# Side-chain swaps in an antibody Fv designed against a DUF1330 protein

The target was a bacterial DUF1330 domain-containing protein, possibly represented here by a single domain. Its binding site combined one face of a helix near the N-terminus with a neighboring strand and loops.

Target sequence: MPKGYIVAMYREVKDPKRLAAYAELAGQAIKEAGAKILVRGGRVKALESAVEERTVILEFPSFDAALEYFEGPSYQKALAALGEGAVVRELRAVEGVD

Starting antibody Fv: VH: QVQLQESGPGLVKPSETLSLTCTVSGGSVDSDDDYWGWIRQPPGKGLEWIGSILGSEITIYNPSLKSRVTISVDTSKNQFSLKMNSMTAADTAVYYCARDDVIPFPEYPWGFYTIFSYWGQGTLVTVSS VL: QSALTQPPSVSGAPGQRVAISCTGSSANIVANNGVHWYQQLPRTAPKLLIYGNDKRPSGVPDRFSGSQSGTSASLVITGLQPEDEADYFCQSQDEFGGAGVFGTGTKVTVL

Predicted complex (target, then binder):
């Protein structure tokens, strides 16, 4: 079964304190989902047309598991703690190869 | 200069609820910029983070304690508080309040550390009949 | 969950070098979040000494230094002073975040 991935590419962090609260709550949701953290806020270099900002990559047992995590109550609580306007980011779920 | 001071009972009976208060001076407990946290230390042992509150509203708890813990703010007294239900002898510890800081990495500010920079003096809570 | 393992005690004479290890696992030491160190003088609250493996807050003498390799971190005190006699605790975040994994503590005795 192909793995599922959630990729977050940040463009701006306006409120780092709310991001930290979100990250704590999201970390608890990630653990509940059985996900693996591949990248979480490490060093970034823009190679072509990219913004040098926070990047997160999560691996899930399947694409559907990634969607269940995103829609689940634990992650939605993390989103509520983040609030509107704390960050600007592109967030997507994507299926890996077999 | 932010200063923190714990207050509350030093003795709690088993199964009862611990209630502790931290008084903040030199700063505001309802600032959207600051986290206020509780950490405990059993005698002769290490430290355990209990939970923190941001902006008087957003609480984050240690998952292992979450079911028994409530942290709240009283803005009129510039205080934040810990309630912990169902106390047992294993909960005997020195309880500290602290300011929980988010510090950006020097090299790239989208990375950060969460640390405890300012601490109260601590208060010993003994759970005994 | 699991505490980070530290030696229970180390000792040195004034002026000497002592090192304190902090050993965890891949689950509770995350390279990007680093290891933090606290000094706890007798009958006082902990004080932040090192954060992010090797960074000193303002006011911490440069005789305190830290490093991390794999699942282990180290705090080094050079030029040991009598006032360095204290308990020292490491802290890491587990791989899912949280403030919450502290070491078992090391007592430094100045001889």
């Amino acid at each position: 079964m192909p793995k599922g991935y959630i990729v977050a590419m940040y463009r701006e962090v306006k409120d780092p304190k709310r991001l930290a609260a979100y990250a704590e709550l999201a970390g608890q949701a990630i653990k509940e989902a059985g996900a693996k953290i591949l990248v979480r806020g490490g060093r970034v270099k823009a190679l072509e047309s990219a913004v040098e900002e926070r990047t997160v990559i999560l691996e899930f047992p399947s694409f559907d598991a990634a969607l269940e995590y995103f829609e689940g109550p634990s992650y939605q609580k993390a989103l509520a703690a983040l609030g509107e306007g704390a960050v600007v980011r592109e967030l997507r779920a994507v299926e890996g190869v077999d | 200069q932010v200063q923190l001071q714990e207050s509350g009972p030093g003795l709690v009976k088993p199964s009862e609820t611990l209630s502790l208060t931290c008084t903040v001076s030199g700063g505001s407990v309802d600032s959207d910029d600051d986290y206020w946290g509780w950490i405990r230390q059993p005698p002769g042992k290490g430290l355990e983070w209990i939970g923190s509150i941001l902006g008087s509203e957003i609480t984050i708890y240690n998952p292992s304690l979450k079911s028994r813990v409530t942290i709240s703010v009283d803005t009129s007294k510039n205080q934040f508080s810990l309630k912990m239900n169902s106390m047992t002898a294993a909960d005997t510890a020195v309880y500290y309040c602290a300011r929980d800081d988010v510090i950006p990495f020097p090299e790239y500010p989208w990375g950060f550390y969460t640390i405890f920079s300012y601490w109260g003096q601590g208060t010993l809570v003994t759970v005994s009949s | 969950q699991s505490a980070l393992t530290q030696p229970p005690s180390v000792s040195g004479a004034p002026g000497q070098r002592v090192a304190i290890s902090c050993t965890g696992s891949s689950a509770n030491i995350v390279a990007n979040n680093g290891v933090h160190w606290y000094q706890q003088l007798p009958r006082t609250a902990p004080k932040l000494l090192i954060y992010g493996n090797d960074k000193r807050p303002s006011g911490v003498p440069d005789r305190f230094s830290g490093s991390q390799s794999g699942t282990s971190a180290s705090l080094v005190i050079t030029g040991l002073q009598p006032e360095d006699e204290a308990d020292y605790f490491c802290q890491s975040q587990d791989e899912f975040g949280g403030a919450g994994v502290f070491g078992t503590g090391t007592k430094v005795t100045v001889l």

Nothing was tested at the bench, so all structures and effects on binding described here are computed predictions. Antibody residues carry the prefix H: (heavy chain) or L: (light chain), and residues without a prefix belong to the target. Numbering is sequential along each chain and follows no antibody scheme. Each mutant was built on and compared with the parent, meaning the best design up to that point.

In the starting model, the heavy-chain loops lay against the helix around Lys17 to Glu24, and CDR-L3 extended the interface to Lys31. H:Trp110 of CDR-H3 sat between the target loops carrying Gly41 and Arg54.

## Heavy-chain contacts on the target helix

H:Ile60Leu, in CDR-H2, was computed to be neutral and was not kept. Isoleucine rested against Ala21 and Glu24, and leucine held both contacts while also reaching Leu25. The two side chains share size and hydrophobicity but differ in branching, and this stretch of helix apparently accommodated either shape.

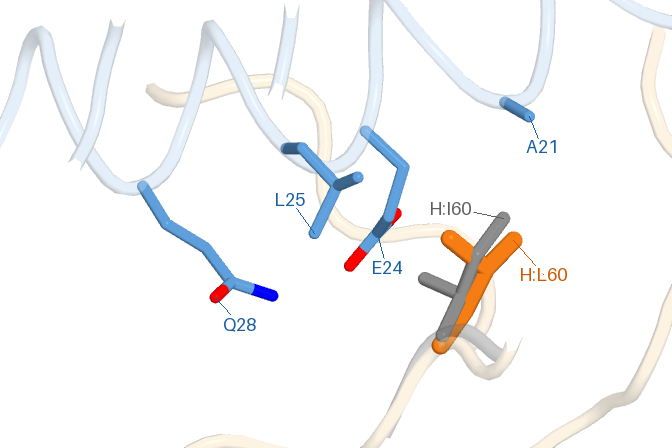
H:Ile60Leu, with the old side chain in gray, the new one in orange, and target residues Ala21, Glu24, Leu25 and Gln28 in blue. In every panel, a dashed line is a polar contact in that particular model; the description keeps to bonds found in a majority of the models.

H:Phe112Asn, in CDR-H3, was predicted to bind worse and was discarded. The phenyl ring had covered Leu19, Ala20 and part of Arg54. The mutant could not be placed reliably on the target, so its contacts are unknown. A small polar amide was probably a poor substitute for a ring lying on a largely nonpolar patch.

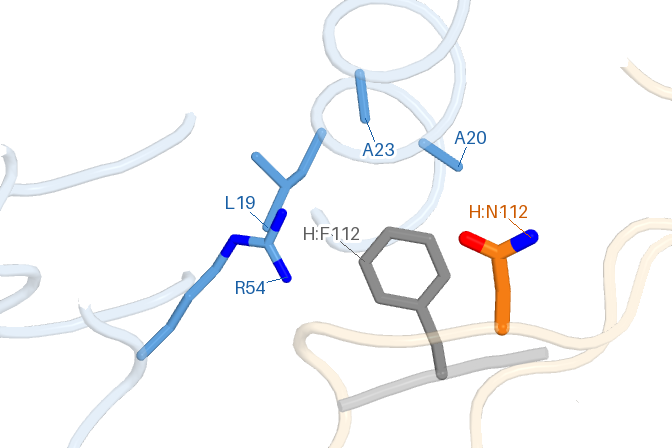
H:Phe112Asn beside target residues Leu19, Ala20, Ala23 and Arg54.

## CDR-L3 and the heavy-chain loops

L:Gly98Ser, in CDR-L3, was favored by the calculation, and this mutant became the parent. Glycine had hydrogen-bonded to Glu24 through its backbone, whereas serine did so through its side chain. A hydroxyl is a good donor to a carboxylate, which may explain the gain. A salt bridge also appeared between H:Lys66 and Glu32 and could have contributed.

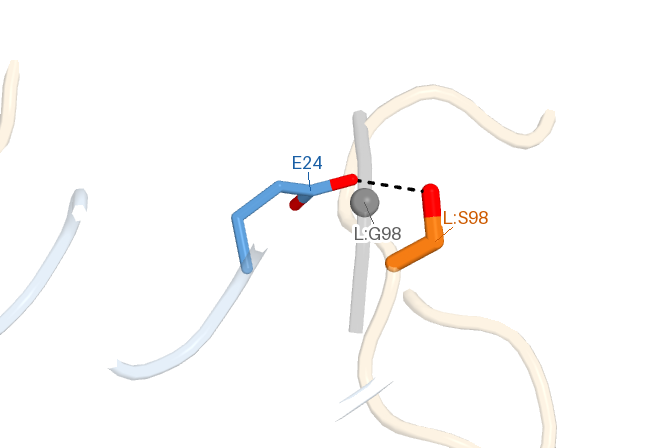
L:Gly98Ser beside target residue Glu24.

H:Asp34Asn + H:Tyr35Asp + H:Ile58Leu was computed to be strongly unfavorable, and the parent was retained. In the parent, H:Tyr35 lay against Lys17 and Ala21 and hydrogen-bonded to their backbone. H:Asp34 only grazed Lys17, and H:Ile58 contacted Ala81. No dependable model of the mutant complex emerged. Burying a carboxylate where a ring had met the helix may have been costly, but the loss could not be assigned to any one swap.

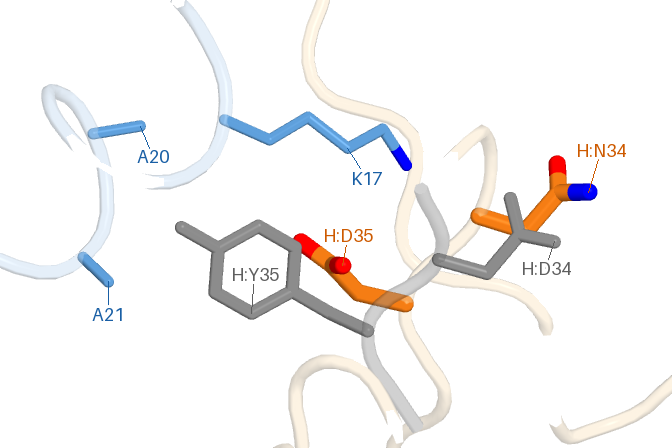
H:Asp34Asn + H:Tyr35Asp near target residues Lys17, Ala20 and Ala21.

L:Phe96Tyr was predicted to bind about as well as the parent and was not adopted. Phenylalanine leaned on Ile30 and Lys31. Tyrosine did the same and added a contact with Gly27 and a hydrogen bond from its backbone to Arg40, while the salt bridge between H:Lys66 and Glu32 disappeared. The shared aromatic ring seemed sufficient here, with no evident role for the hydroxyl.

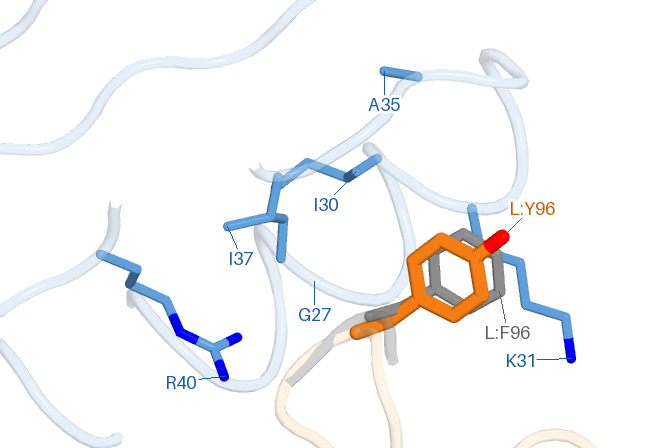
L:Phe96Tyr among target residues Gly27, Ile30, Lys31, Ala35, Ile37 and Arg40.

The calculation disfavored H:Tyr108Ser + H:Phe112Ala + L:Phe96Tyr, which was set aside. H:Tyr108 had lain against Gly42 and Arg43, but serine made no lasting contact. H:Phe112 had covered Leu19 and Ala20, but alanine merely brushed Ala20. L:Tyr96 kept Ile30 and Lys31 and added Gly27 and Ile37. The antibody shifted, gaining hydrogen bonds from H:Thr59 to Lys77 while losing contacts from H:Asp33 and H:Tyr35 to Lys17. Because L:Phe96Tyr alone had been neutral, removal of the CDR-H3 rings was the likelier cause, although their separate shares were unresolved.

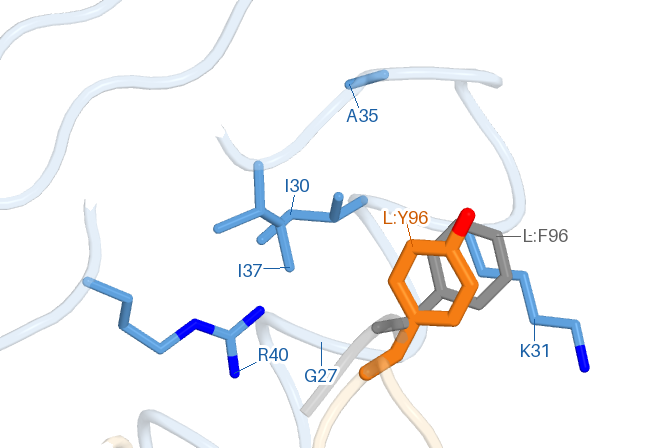
The L:Phe96Tyr swap of the triple mutant, with target residues Gly27, Ile30, Lys31, Ala35, Ile37 and Arg40.

## CDR-H3 at the Gly41–Arg43 loop

H:Gly111Asn was predicted to bind better and was carried forward alongside L:Gly98Ser. Glycine had made only glancing contact with Gly41 and Arg54. Asparagine settled against Gly41 and hydrogen-bonded to its backbone, and the adjacent H:Trp110 gained a bond to the same backbone. Glycines in a target loop leave the main chain accessible, and a short amide plausibly took advantage of that opening.

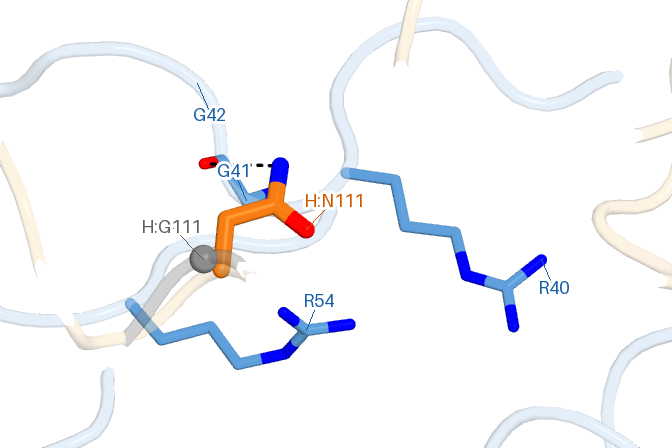
H:Gly111Asn beside target residues Arg40, Gly41, Gly42 and Arg54.

H:Tyr108Arg was heavily disfavored by the calculation and was dropped. Tyrosine had rested on Gly42 and Arg43, whereas the arginine mutant gave no trustworthy placement. The swap probably both removed a flat packing surface and brought a positive charge close to Arg43. The earlier loss with serine at this position, although part of a triple mutant, was also consistent with a role for the ring.

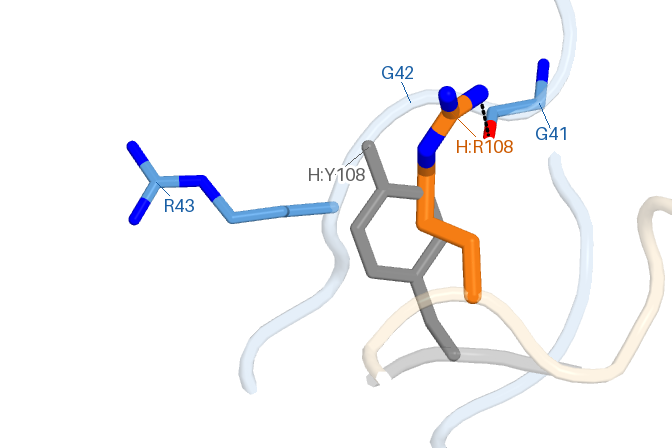
H:Tyr108Arg beside target residues Gly41, Gly42 and Arg43.

## The Pro16–Lys17 edge and the periphery

H:Asp32Glu, in CDR-H1, left predicted binding essentially unchanged and was not retained. Aspartate had been at the limit of contact with Lys17, and glutamate found no stable partner. Lengthening an acidic side chain at this rim appeared to offer nothing.

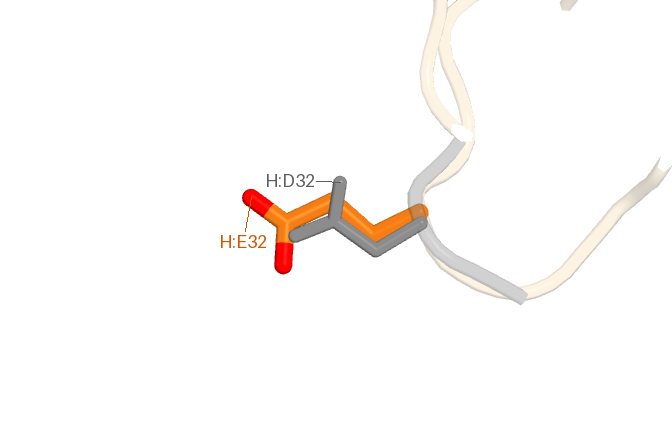
H:Asp32Glu, with no target residue near enough to be drawn.

H:Pro104Leu, in CDR-H3, was neither favored nor disfavored by the calculation, so the parent stood. Proline had made no persistent contact, while leucine reached Pro16 at the start of the helix. The pairing of two nonpolar side chains was chemically reasonable, but perhaps too small or exposed to matter alone.

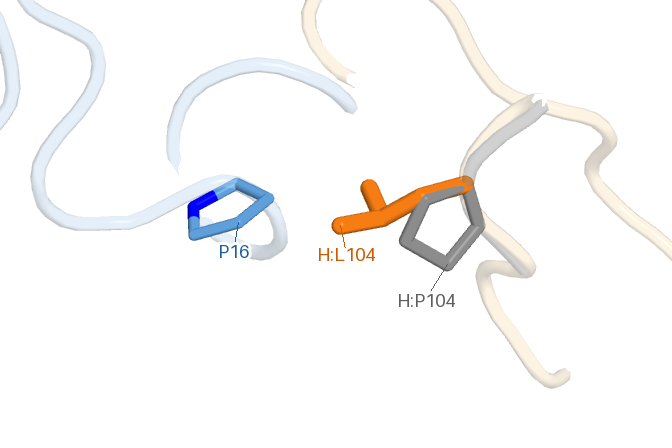
H:Pro104Leu beside target residue Pro16.

H:Ser117Ala, near the base of CDR-H3, was computed to be neutral and was not kept. Neither residue engaged the target steadily, which suggested that the hydroxyl had no part in the interface.

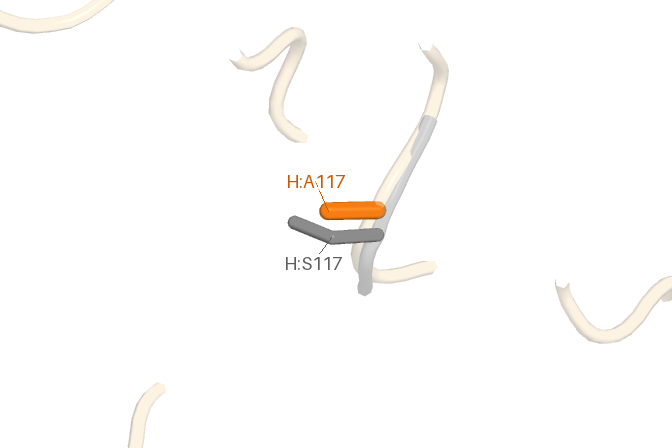
H:Ser117Ala, with no target residue within drawing range.

For H:Tyr35Asn, predicted binding was about equal to that of the parent, which stayed in place. Asparagine gave up the packing and hydrogen bonding that tyrosine had supplied at Lys17 and Ala21. However, H:Asp34 and H:Asp101 each formed a salt bridge with Lys17, possibly compensating. Loss of this ring alone was therefore unlikely to explain the large penalty in the earlier mutant containing H:Tyr35Asp.

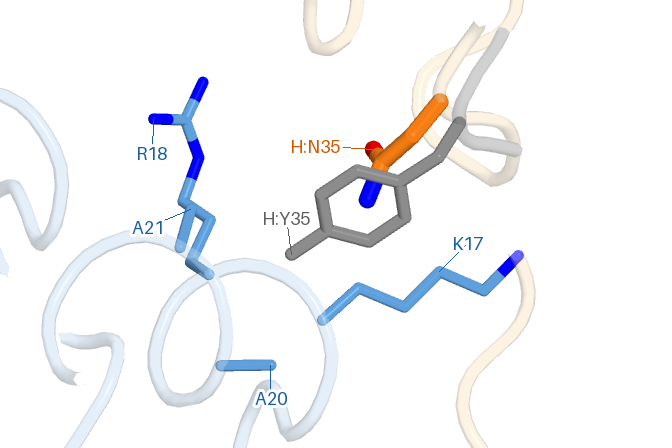
H:Tyr35Asn near target residues Lys17, Arg18, Ala20 and Ala21.

## The helix face from Pro16 to Gln28 and its rim

H:Pro104Leu + H:Phe112Tyr + L:Gly100Gln was computed to be favorable, and all three swaps passed into the parent. H:Leu104 again reached Pro16, and H:Tyr112 preserved the ring contacts with Leu19 and Ala20. In CDR-L3, where L:Gly100 had lacked a regular contact, glutamine hydrogen-bonded to Glu24. L:Ser98 released Glu24 and instead lay against Gly27 and Gln28, bonding to the latter through its backbone. The contact of H:Trp49 with Glu24 and the bond from H:Trp110 to Gly41 were lost.

Glutamine may have had the reach to take over Glu24 and free the serine for new contacts. The neutrality of H:Pro104Leu alone fitted that reading, but the other two swaps were never isolated, so the gain belonged to the combination.

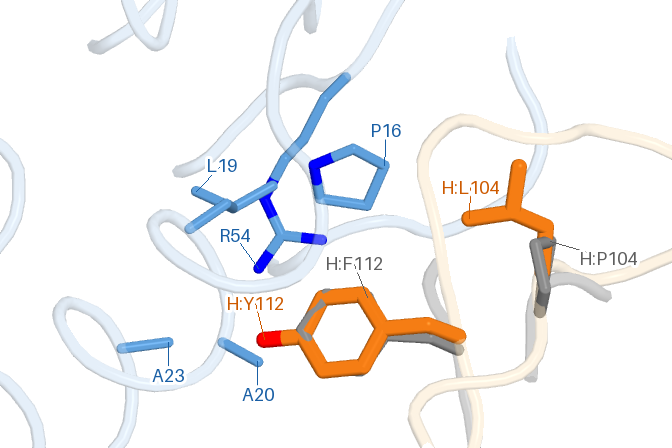
H:Pro104Leu + H:Phe112Tyr with target residues Pro16, Leu19, Ala20, Ala23 and Arg54.

L:Gln93Phe, in CDR-L3, was predicted to bind far worse and was rejected. Glutamine had scarcely reached Glu24, whereas phenylalanine pressed against it. Elsewhere, H:Trp110 lost its hydrogen bond to the Gly42 backbone and its contact with Val44, and H:Tyr35 lost its packing against Lys17. New contacts from H:Asp33 to Lys17 and from H:Tyr112 to Ala23 did not make up the difference. A bulky nonpolar ring may have shielded the Glu24 carboxylate from water and disturbed the seating of CDR-H3.

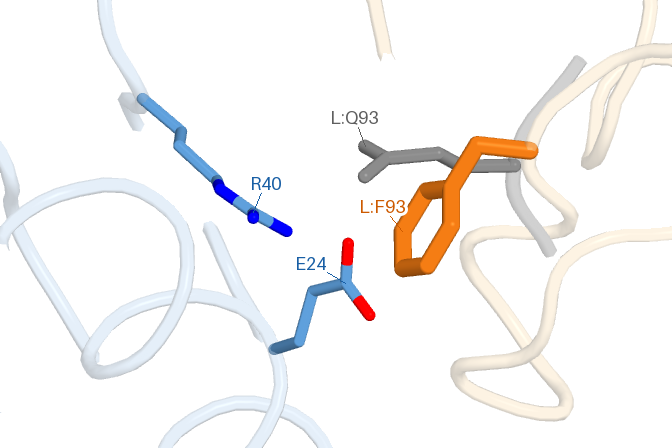
L:Gln93Phe beside target residues Glu24 and Arg40.

H:Asp32Glu, repeated on the current parent, was again computed to be neutral and was left out. Neither acid held a contact with the target, in keeping with a peripheral position.

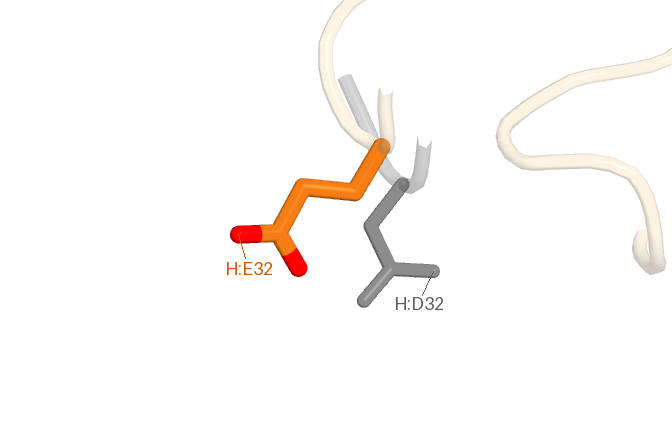
H:Asp32Glu on the later parent, with no target residue close enough to appear.

## The complete interface

The best design carried H:Pro104Leu + H:Gly111Asn + H:Phe112Tyr + L:Gly98Ser + L:Gly100Gln. It was predicted to bind far better than the starting Fv, and its interface was modelled with confidence.

Final antibody Fv: VH: QVQLQESGPGLVKPSETLSLTCTVSGGSVDSDDDYWGWIRQPPGKGLEWIGSILGSEITIYNPSLKSRVTISVDTSKNQFSLKMNSMTAADTAVYYCARDDVILFPEYPWNYYTIFSYWGQGTLVTVSS VL: QSALTQPPSVSGAPGQRVAISCTGSSANIVANNGVHWYQQLPRTAPKLLIYGNDKRPSGVPDRFSGSQSGTSASLVITGLQPEDEADYFCQSQDEFGSAQVFGTGTKVTVL

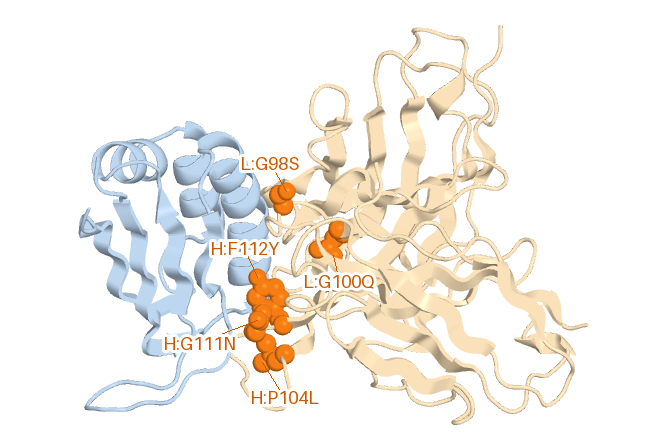
The whole final complex, with the target in pale blue, the antibody in pale orange, and side chains that differ from the start as orange spheres.

Against this target, the predictions favored an aromatic CDR-H3 bridging the helix and the loops. That meant tyrosine at H:108 on Gly42 and Arg43, and phenylalanine or tyrosine at H:112 on Leu19 and Ala20. H:Trp110 made extensive loop contacts but was never varied. Further along the helix, either isoleucine or leucine served at H:60, and either phenylalanine or tyrosine at L:96.

Every favored mutant replaced a glycine with an uncharged polar residue: asparagine at H:111 for the Gly41 backbone, serine at L:98 for Glu24 or Gln28, and, within a combination, glutamine at L:100 for Glu24. The single swaps tried at H:32, H:35, H:104 and H:117 made little computed difference.

The predictions argued against a small side chain at H:112, arginine at H:108 beside Arg43, the joint change H:Asp34Asn + H:Tyr35Asp + H:Ile58Leu, and a bulky nonpolar ring at L:93 against Glu24. Overall, they favored keeping the aromatic contacts of CDR-H3 and adding hydrogen-bonding side chains next to Glu24 and the exposed loop backbone.